# Substitutions in a minibinder against a ferredoxin domain protein

The target was the (2Fe-2S) ferredoxin domain-containing protein from Galactobacillus timonensis.

Target sequence: MINVEICIGSACYVKGSSRIVEIMKEMVADHHWEDRVSLKGAFCMKACQAGMGLGVRVNGELLDGVTLENARSLVEAKVQELMV

Starting binder sequence: SNNVRINFIFESKKGRVEMVVPVEDPTEEDVRNMPYAIIHFVLRMLGVKLSEKEIDEIVEEVIELAKEEPSIEDKMKKAADELNKILKEKLNQ

Here is the predicted structure of the unmutated complex.
Amino acid sequence: MINVEICIGSACYVKGSSRIVEIMKEMVADHHWEDRVSLKGAFCMKACQAGMGLGVRVNGELLDGVTLENARSLVEAKVQELMV
Amino acid sequence: SNNVRINFIFESKKGRVEMVVPVEDPTEEDVRNMPYAIIHFVLRMLGVKLSEKEIDEIVEEVIELAKEEPSIEDKMKKAADELNKILKEKLNQ
Repeated sequence: MINVEICIGSACYVKGSSRIVEIMKEMVADHHWEDRVSLKGAFCMKACQAGMGLGVRVNGELLDGVTLENARSLVEAKVQELMV
Repeated sequence: SNNVRINFIFESKKGRVEMVVPVEDPTEEDVRNMPYAIIHFVLRMLGVKLSEKEIDEIVEEVIELAKEEPSIEDKMKKAADELNKILKEKLNQ
């Protein structure tokens, strides 16, 4: 089981994180990864407050530079690497 | 630094949702923000909608129920527990 943790912004009502959640759900469905990928939330102190990037972890590894535009491709690439 | 760590697990007919609350050096603001983060994540994972007014009401209720707890960590734990109960009632567990 590959764990994808979506860090939720601490100061805002998670508006950006809800789009990431929808993107990740769509990714899992498109690949039929329901038995391979577990989506979890993680309360994040300040990742999205500065607009610097959204916090996403794959098996505990924090991905660098995640945005709404690149989130799917970055997570897909990392999950596919872990599937060997 | 001190981390509050809460494992929030919500089980329903629509699915199971897990959220981790690893808050470094939590503050009173985190007590208020944590319930919002949990609610929005649960609703998005389950594909369920509540109005912003309903969400605000739930958050205010869990904060009120937790306000007498002696520490920020205890307030967060109490709020998470009460939130789980209210969400089960609202989502027809």

All structures and binding outcomes here are computed predictions, not measurements.

## 1. F41Y

Predicted binding was weaker with F41Y, in binder helix 1, so the starting design remained the current lead. F41 had nestled against target I8, V21, K40 and G41, whereas the tyrosine variant could not be placed reliably. The added hydroxyl may have been costly to bury in this largely nonpolar patch.

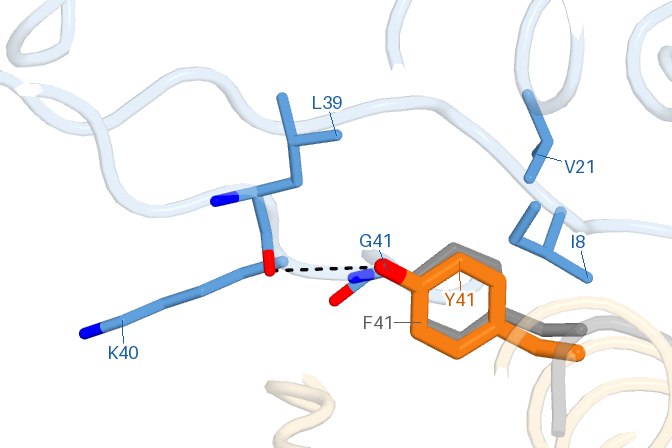
F41Y, with the old side chain gray, the new one orange, and target I8, V21, L39, K40 and G41 blue. In every panel, a dashed line is a polar contact in that particular model; the description keeps to bonds found in a majority of the models.

## 2. M19F

M19F, in binder strand 2, scored far below the current lead and was dropped. Methionine had fitted against target I8, G41, A42 and F43, but the variant gave no dependable bound arrangement. A rigid ring probably could not follow the contour that the flexible methionine filled.

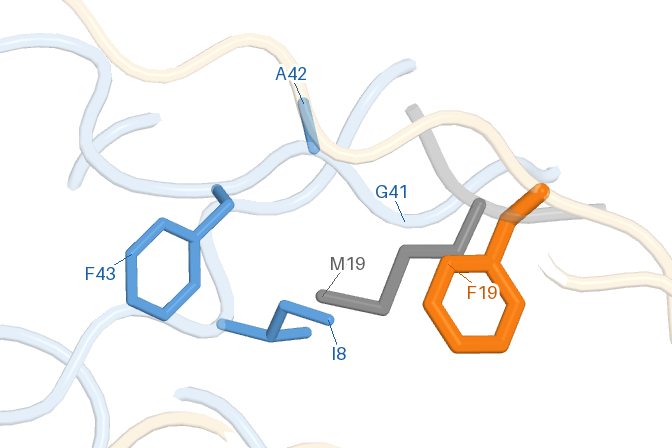
M19F beside target I8, G41, A42 and F43.

## 3. R44E

R44E, in binder helix 1, left predicted binding about unchanged and was not kept. Glutamate preserved the contacts with target S18 and V21 and the backbone hydrogen bond to target K25, though it sat near the like-charged target E22. A positive charge here appeared dispensable.

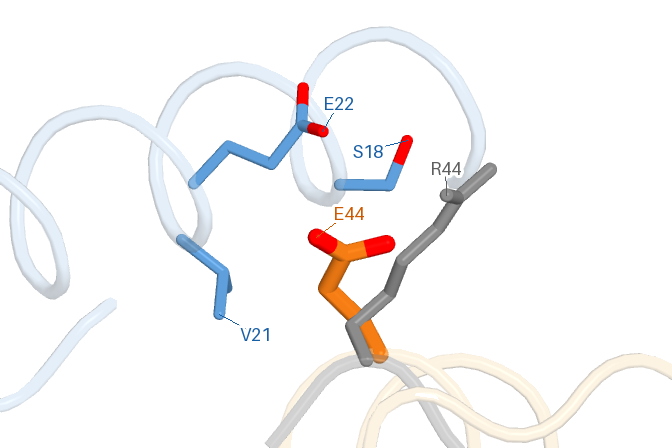
R44E near target S18, V21 and E22.

## 4. E24F

E24F, in binder strand 2, was predicted to diminish binding and was discarded. E24 had made no consistent target contact. F24 gained a backbone hydrogen bond to target K46, but binder D30 lost contact with target F43. The ring apparently found no nonpolar surface to cover.

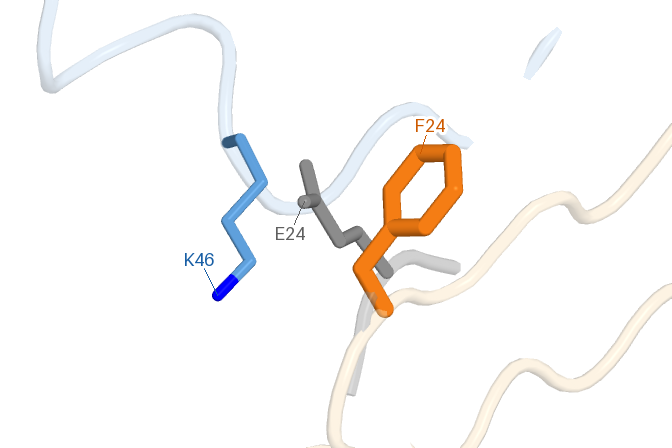
E24F with target K46.

## 5. D30G

With D30G, in binder helix 1, the design scored about level with the current lead, which was retained. Aspartate had rested against target F43, while glycine only grazed target F43 and M45. The D30 contact thus seemed minor, making its loss an unlikely explanation for step 4.

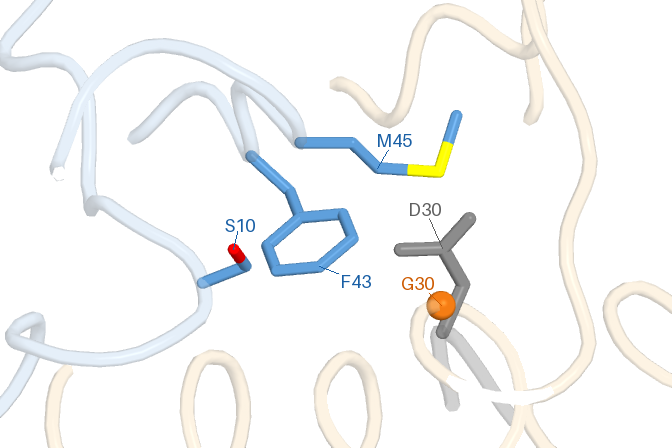
D30G near target S10, F43 and M45.

## 6. E24W

E24W gave weaker predicted binding, and glutamate stayed. Although E24 had no stable partner on the target, the tryptophan variant's placement was uncertain. Both aromatic substitutions suggested that this position preferred a polar or charged residue, but the contacts did not show why.

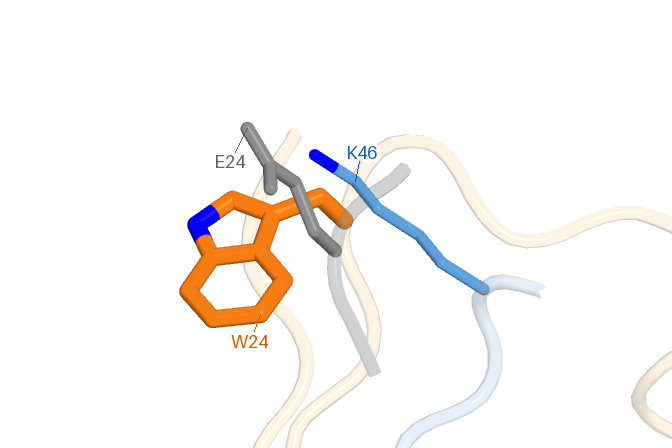
E24W with target K46.

## 7. H40R

H40R, in binder helix 1, was predicted to boost binding and became the current lead. Histidine had contacted target Y13 and V14. Arginine kept only Y13, and binder R44 lost contact with target S18. Arginine's flat, charged end can pair well with an aromatic ring, which may have helped, but the contacts alone did not explain the gain.

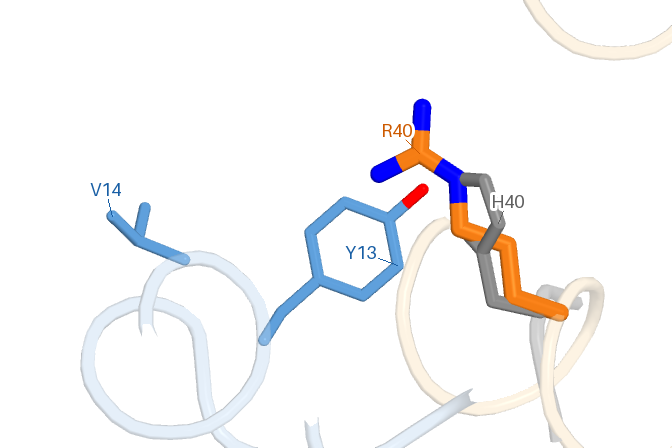
H40R beside target Y13 and V14.

## 8. M45L

M45L, in binder helix 1, scored below the current lead and was set aside. Leucine retained the backbone hydrogen bond to target K25 and the contacts with target K25 and L39, but no longer reached target V21. Methionine's longer, unbranched chain seemed to fit better.

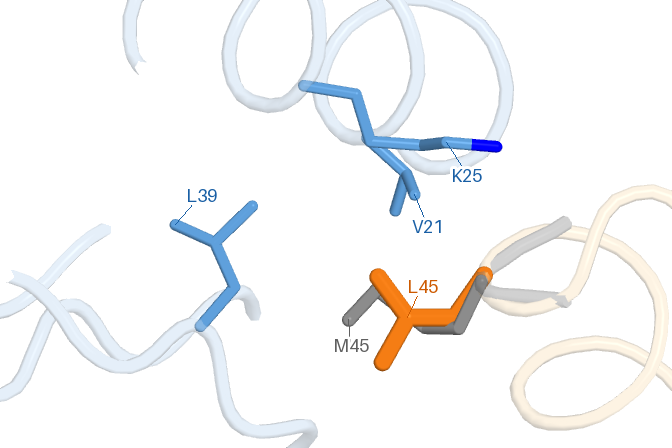
M45L with target V21, K25 and L39.

## 9. M45T

Predicted binding was much weaker with M45T, so methionine stayed. M45 had spanned target V21, K25 and L39, while the threonine variant yielded no trustworthy complex. Short, polar and branched next to the backbone, threonine probably suited both this surface and the helix less than leucine had.

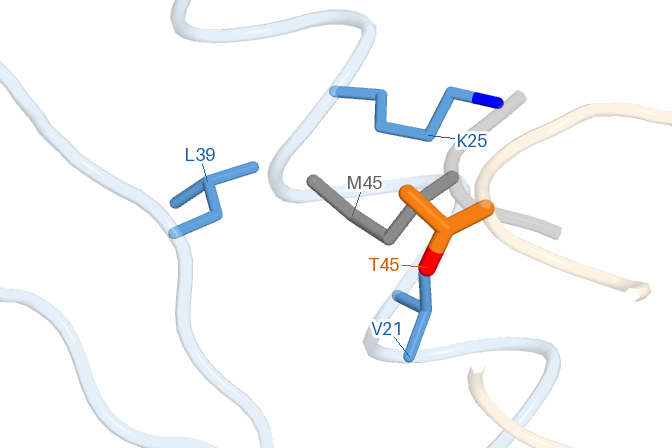
M45T with target V21, K25 and L39.

## 10. E18A and N33T

Together, E18A in binder strand 2 and N33T in helix 1 were predicted to diminish binding, and neither was kept. A18 still touched target K40 and hydrogen-bonded to the backbone of target G41, but the salt bridge to K40 was gone. N33 had leaned on target F43, whereas T33 only brushed target S10, F43 and M45. Either loss could have been responsible.

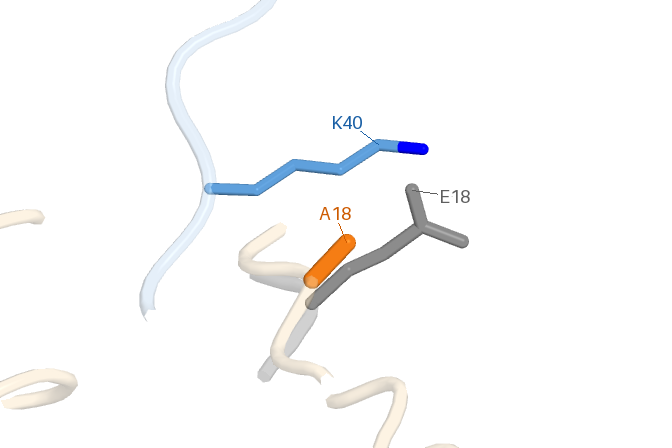
E18A beside target K40.

## 11. G47Q

G47Q, in a binder loop, scored below the current lead and was dropped. Glutamine, like glycine, made only marginal contact with target K25, so the contacts left the decline unexplained.

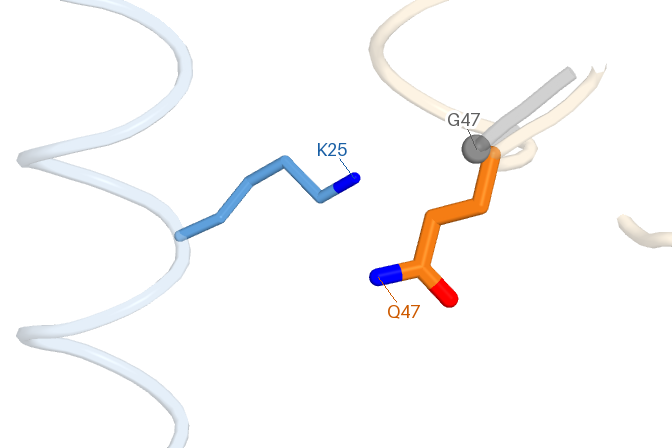
G47Q near target K25.

## 12. G47D

Predicted binding was stronger with G47D, which joined H40R in the current lead. Where glycine had hardly reached target K25, aspartate formed a salt bridge with it. Since neutral glutamine had not helped, the benefit likely came from the negative charge.

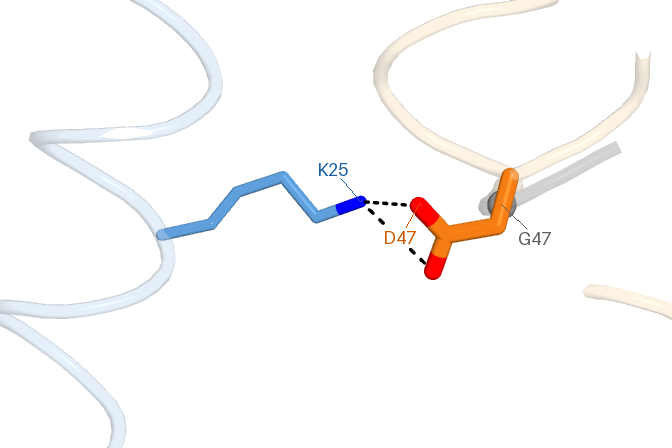
G47D near target K25.

## 13. R5N and R44L

R5N in binder strand 1 and R44L in helix 1 together scored above the current lead, and both were carried forward. Position 5 had no lasting target contact before or after. By this step, R44 lay against target V21 and E22 and formed a salt bridge with E22. Leucine gave up E22, contacted target S18 and V21, and kept the backbone hydrogen bond to target K25. A snug nonpolar fit may have outweighed the lost charge pair, but neither substitution was tested alone.

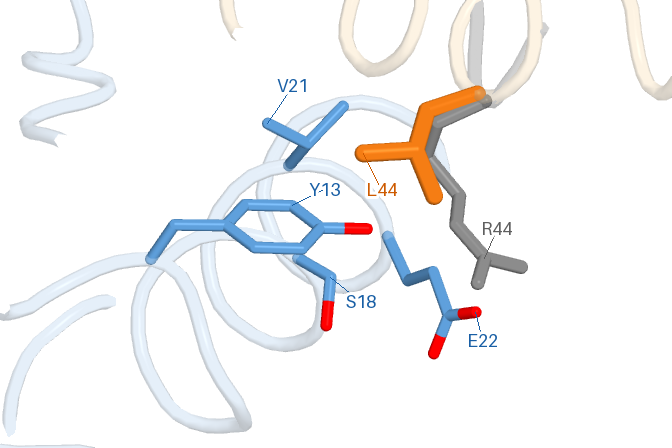
R44L with target Y13, S18, V21 and E22.

## 14. L44P

L44P was predicted to diminish binding sharply and was rejected. Proline kept the contact with target V21 and the backbone hydrogen bond to target K25 but lost target S18, while binder M45 regained contact with V21. Lacking a backbone amide hydrogen, proline probably also strained helix 1.

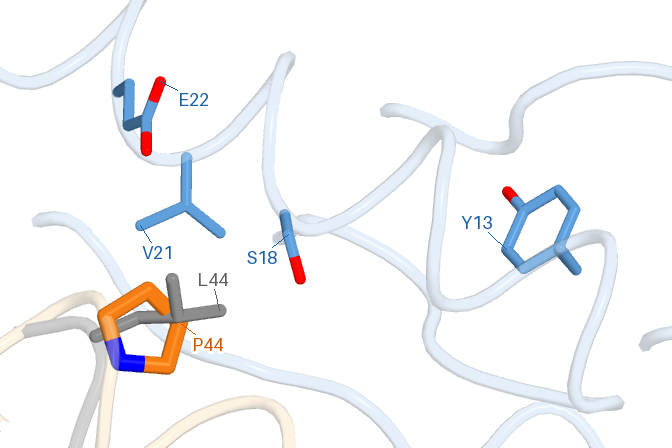
L44P with target Y13, S18, V21 and E22.

## 15. F41L

F41L weakened predicted binding, and phenylalanine stayed. Leucine still met target I8 and G41 but fell short of target V21 and K40. Together with step 1, this suggested that the site needed the breadth of a ring without an added hydroxyl.

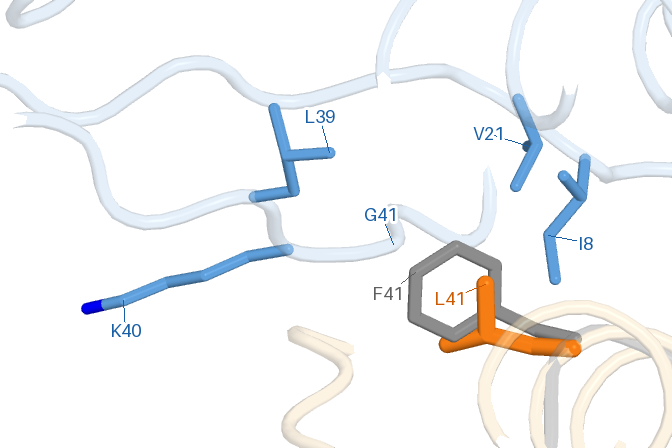
F41L among target I8, V21, L39, K40 and G41.

## 16. M19L and R40F

The pair M19L and R40F scored far below the current lead and was discarded. L19 held on to target I8 and G41 but lost target A42 and F43. F40 only skimmed target Y13, where arginine had rested, and binder D30 parted from target F43. As in step 2, methionine's shape may have mattered, though the two substitutions' effects could not be separated.

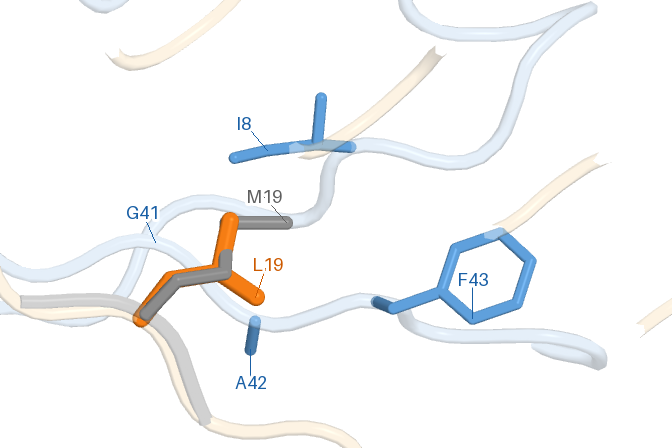
M19L beside target I8, G41, A42 and F43.

## 17. L44F

With L44F, predicted binding was much weaker, so leucine remained. Phenylalanine preserved the contact with target S18 and the backbone hydrogen bond to target K25 but lost target V21. Being hydrophobic was apparently not enough, and the ring may have been too bulky to settle against the target helix.

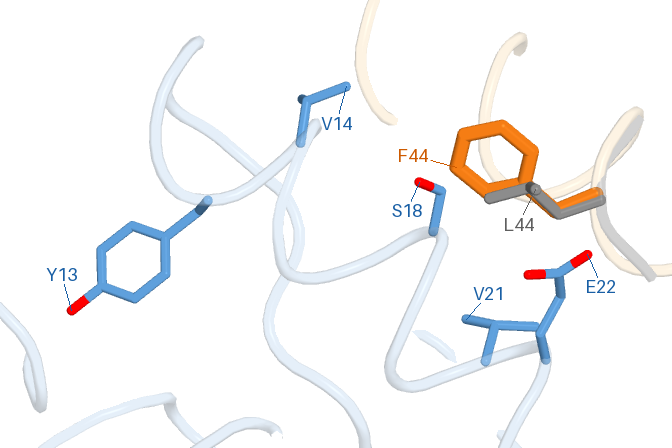
L44F with target Y13, V14, S18, V21 and E22.

## 18. A37G and L44I

A37G and L44I, both in binder helix 1, were together predicted to diminish binding greatly and were not adopted. A37 had sat against target I8 and F43, while glycine made only a glancing contact with I8. I44 kept leucine's contacts and added target E22. The lost contacts pointed toward A37G, but both new residues favor helices less than those they replaced, and neither was isolated.

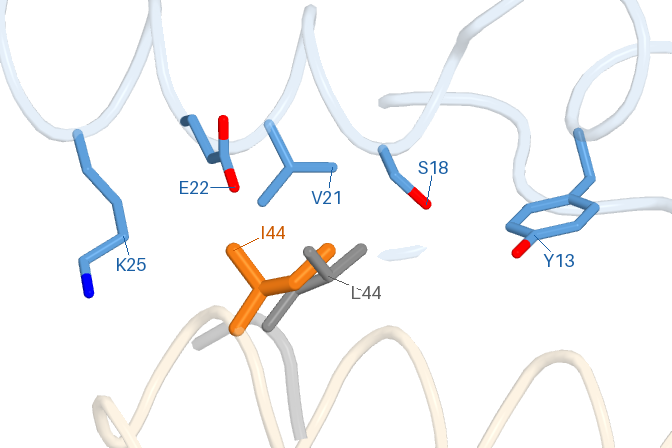
L44I with target Y13, S18, V21, E22 and K25.

## The final design

The best design came from step 13 and carried R5N, H40R, R44L and G47D. Its predicted binding was far stronger than the starting design's, and its interface was modelled with confidence.

Final binder sequence: SNNVNINFIFESKKGRVEMVVPVEDPTEEDVRNMPYAIIRFVLLMLDVKLSEKEIDEIVEEVIELAKEEPSIEDKMKKAADELNKILKEKLNQ

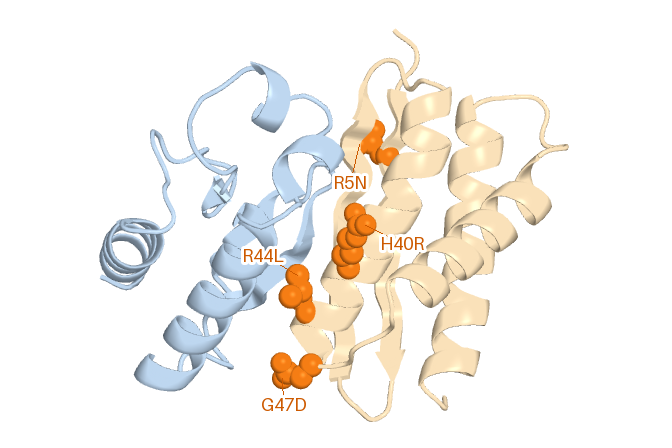
The final complex, with the target pale blue, the binder pale orange, and the side chains changed by R5N, H40R, R44L and G47D as orange spheres.

## What this target wants from a binder

The predictions favored a binder strand that paired, through the backbones of E18 and V20, with target G41 and F43, next to a closely fitted nonpolar core. Flexible M19, small A37 and aromatic F41 on the binder covered the patch around target I8, G41 and F43, and binder M45 reached target K25 and L39.

Around that core, they favored arginine at binder position 40 against target Y13 and aspartate at 47 opposite target K25. Leucine at 44, against target S18 and V21, and glutamate at 18, paired with target K40, also appeared useful, though the gain with the former and the loss without the latter came from paired substitutions.

The predictions disfavored aromatic rings at binder positions 19, 24 and 44, tyrosine or leucine at 41, shorter branched side chains at 45, glutamine at 47 and proline at 44. Overall, they favored preserving the shapes of the core side chains and tuning charge and fit around them.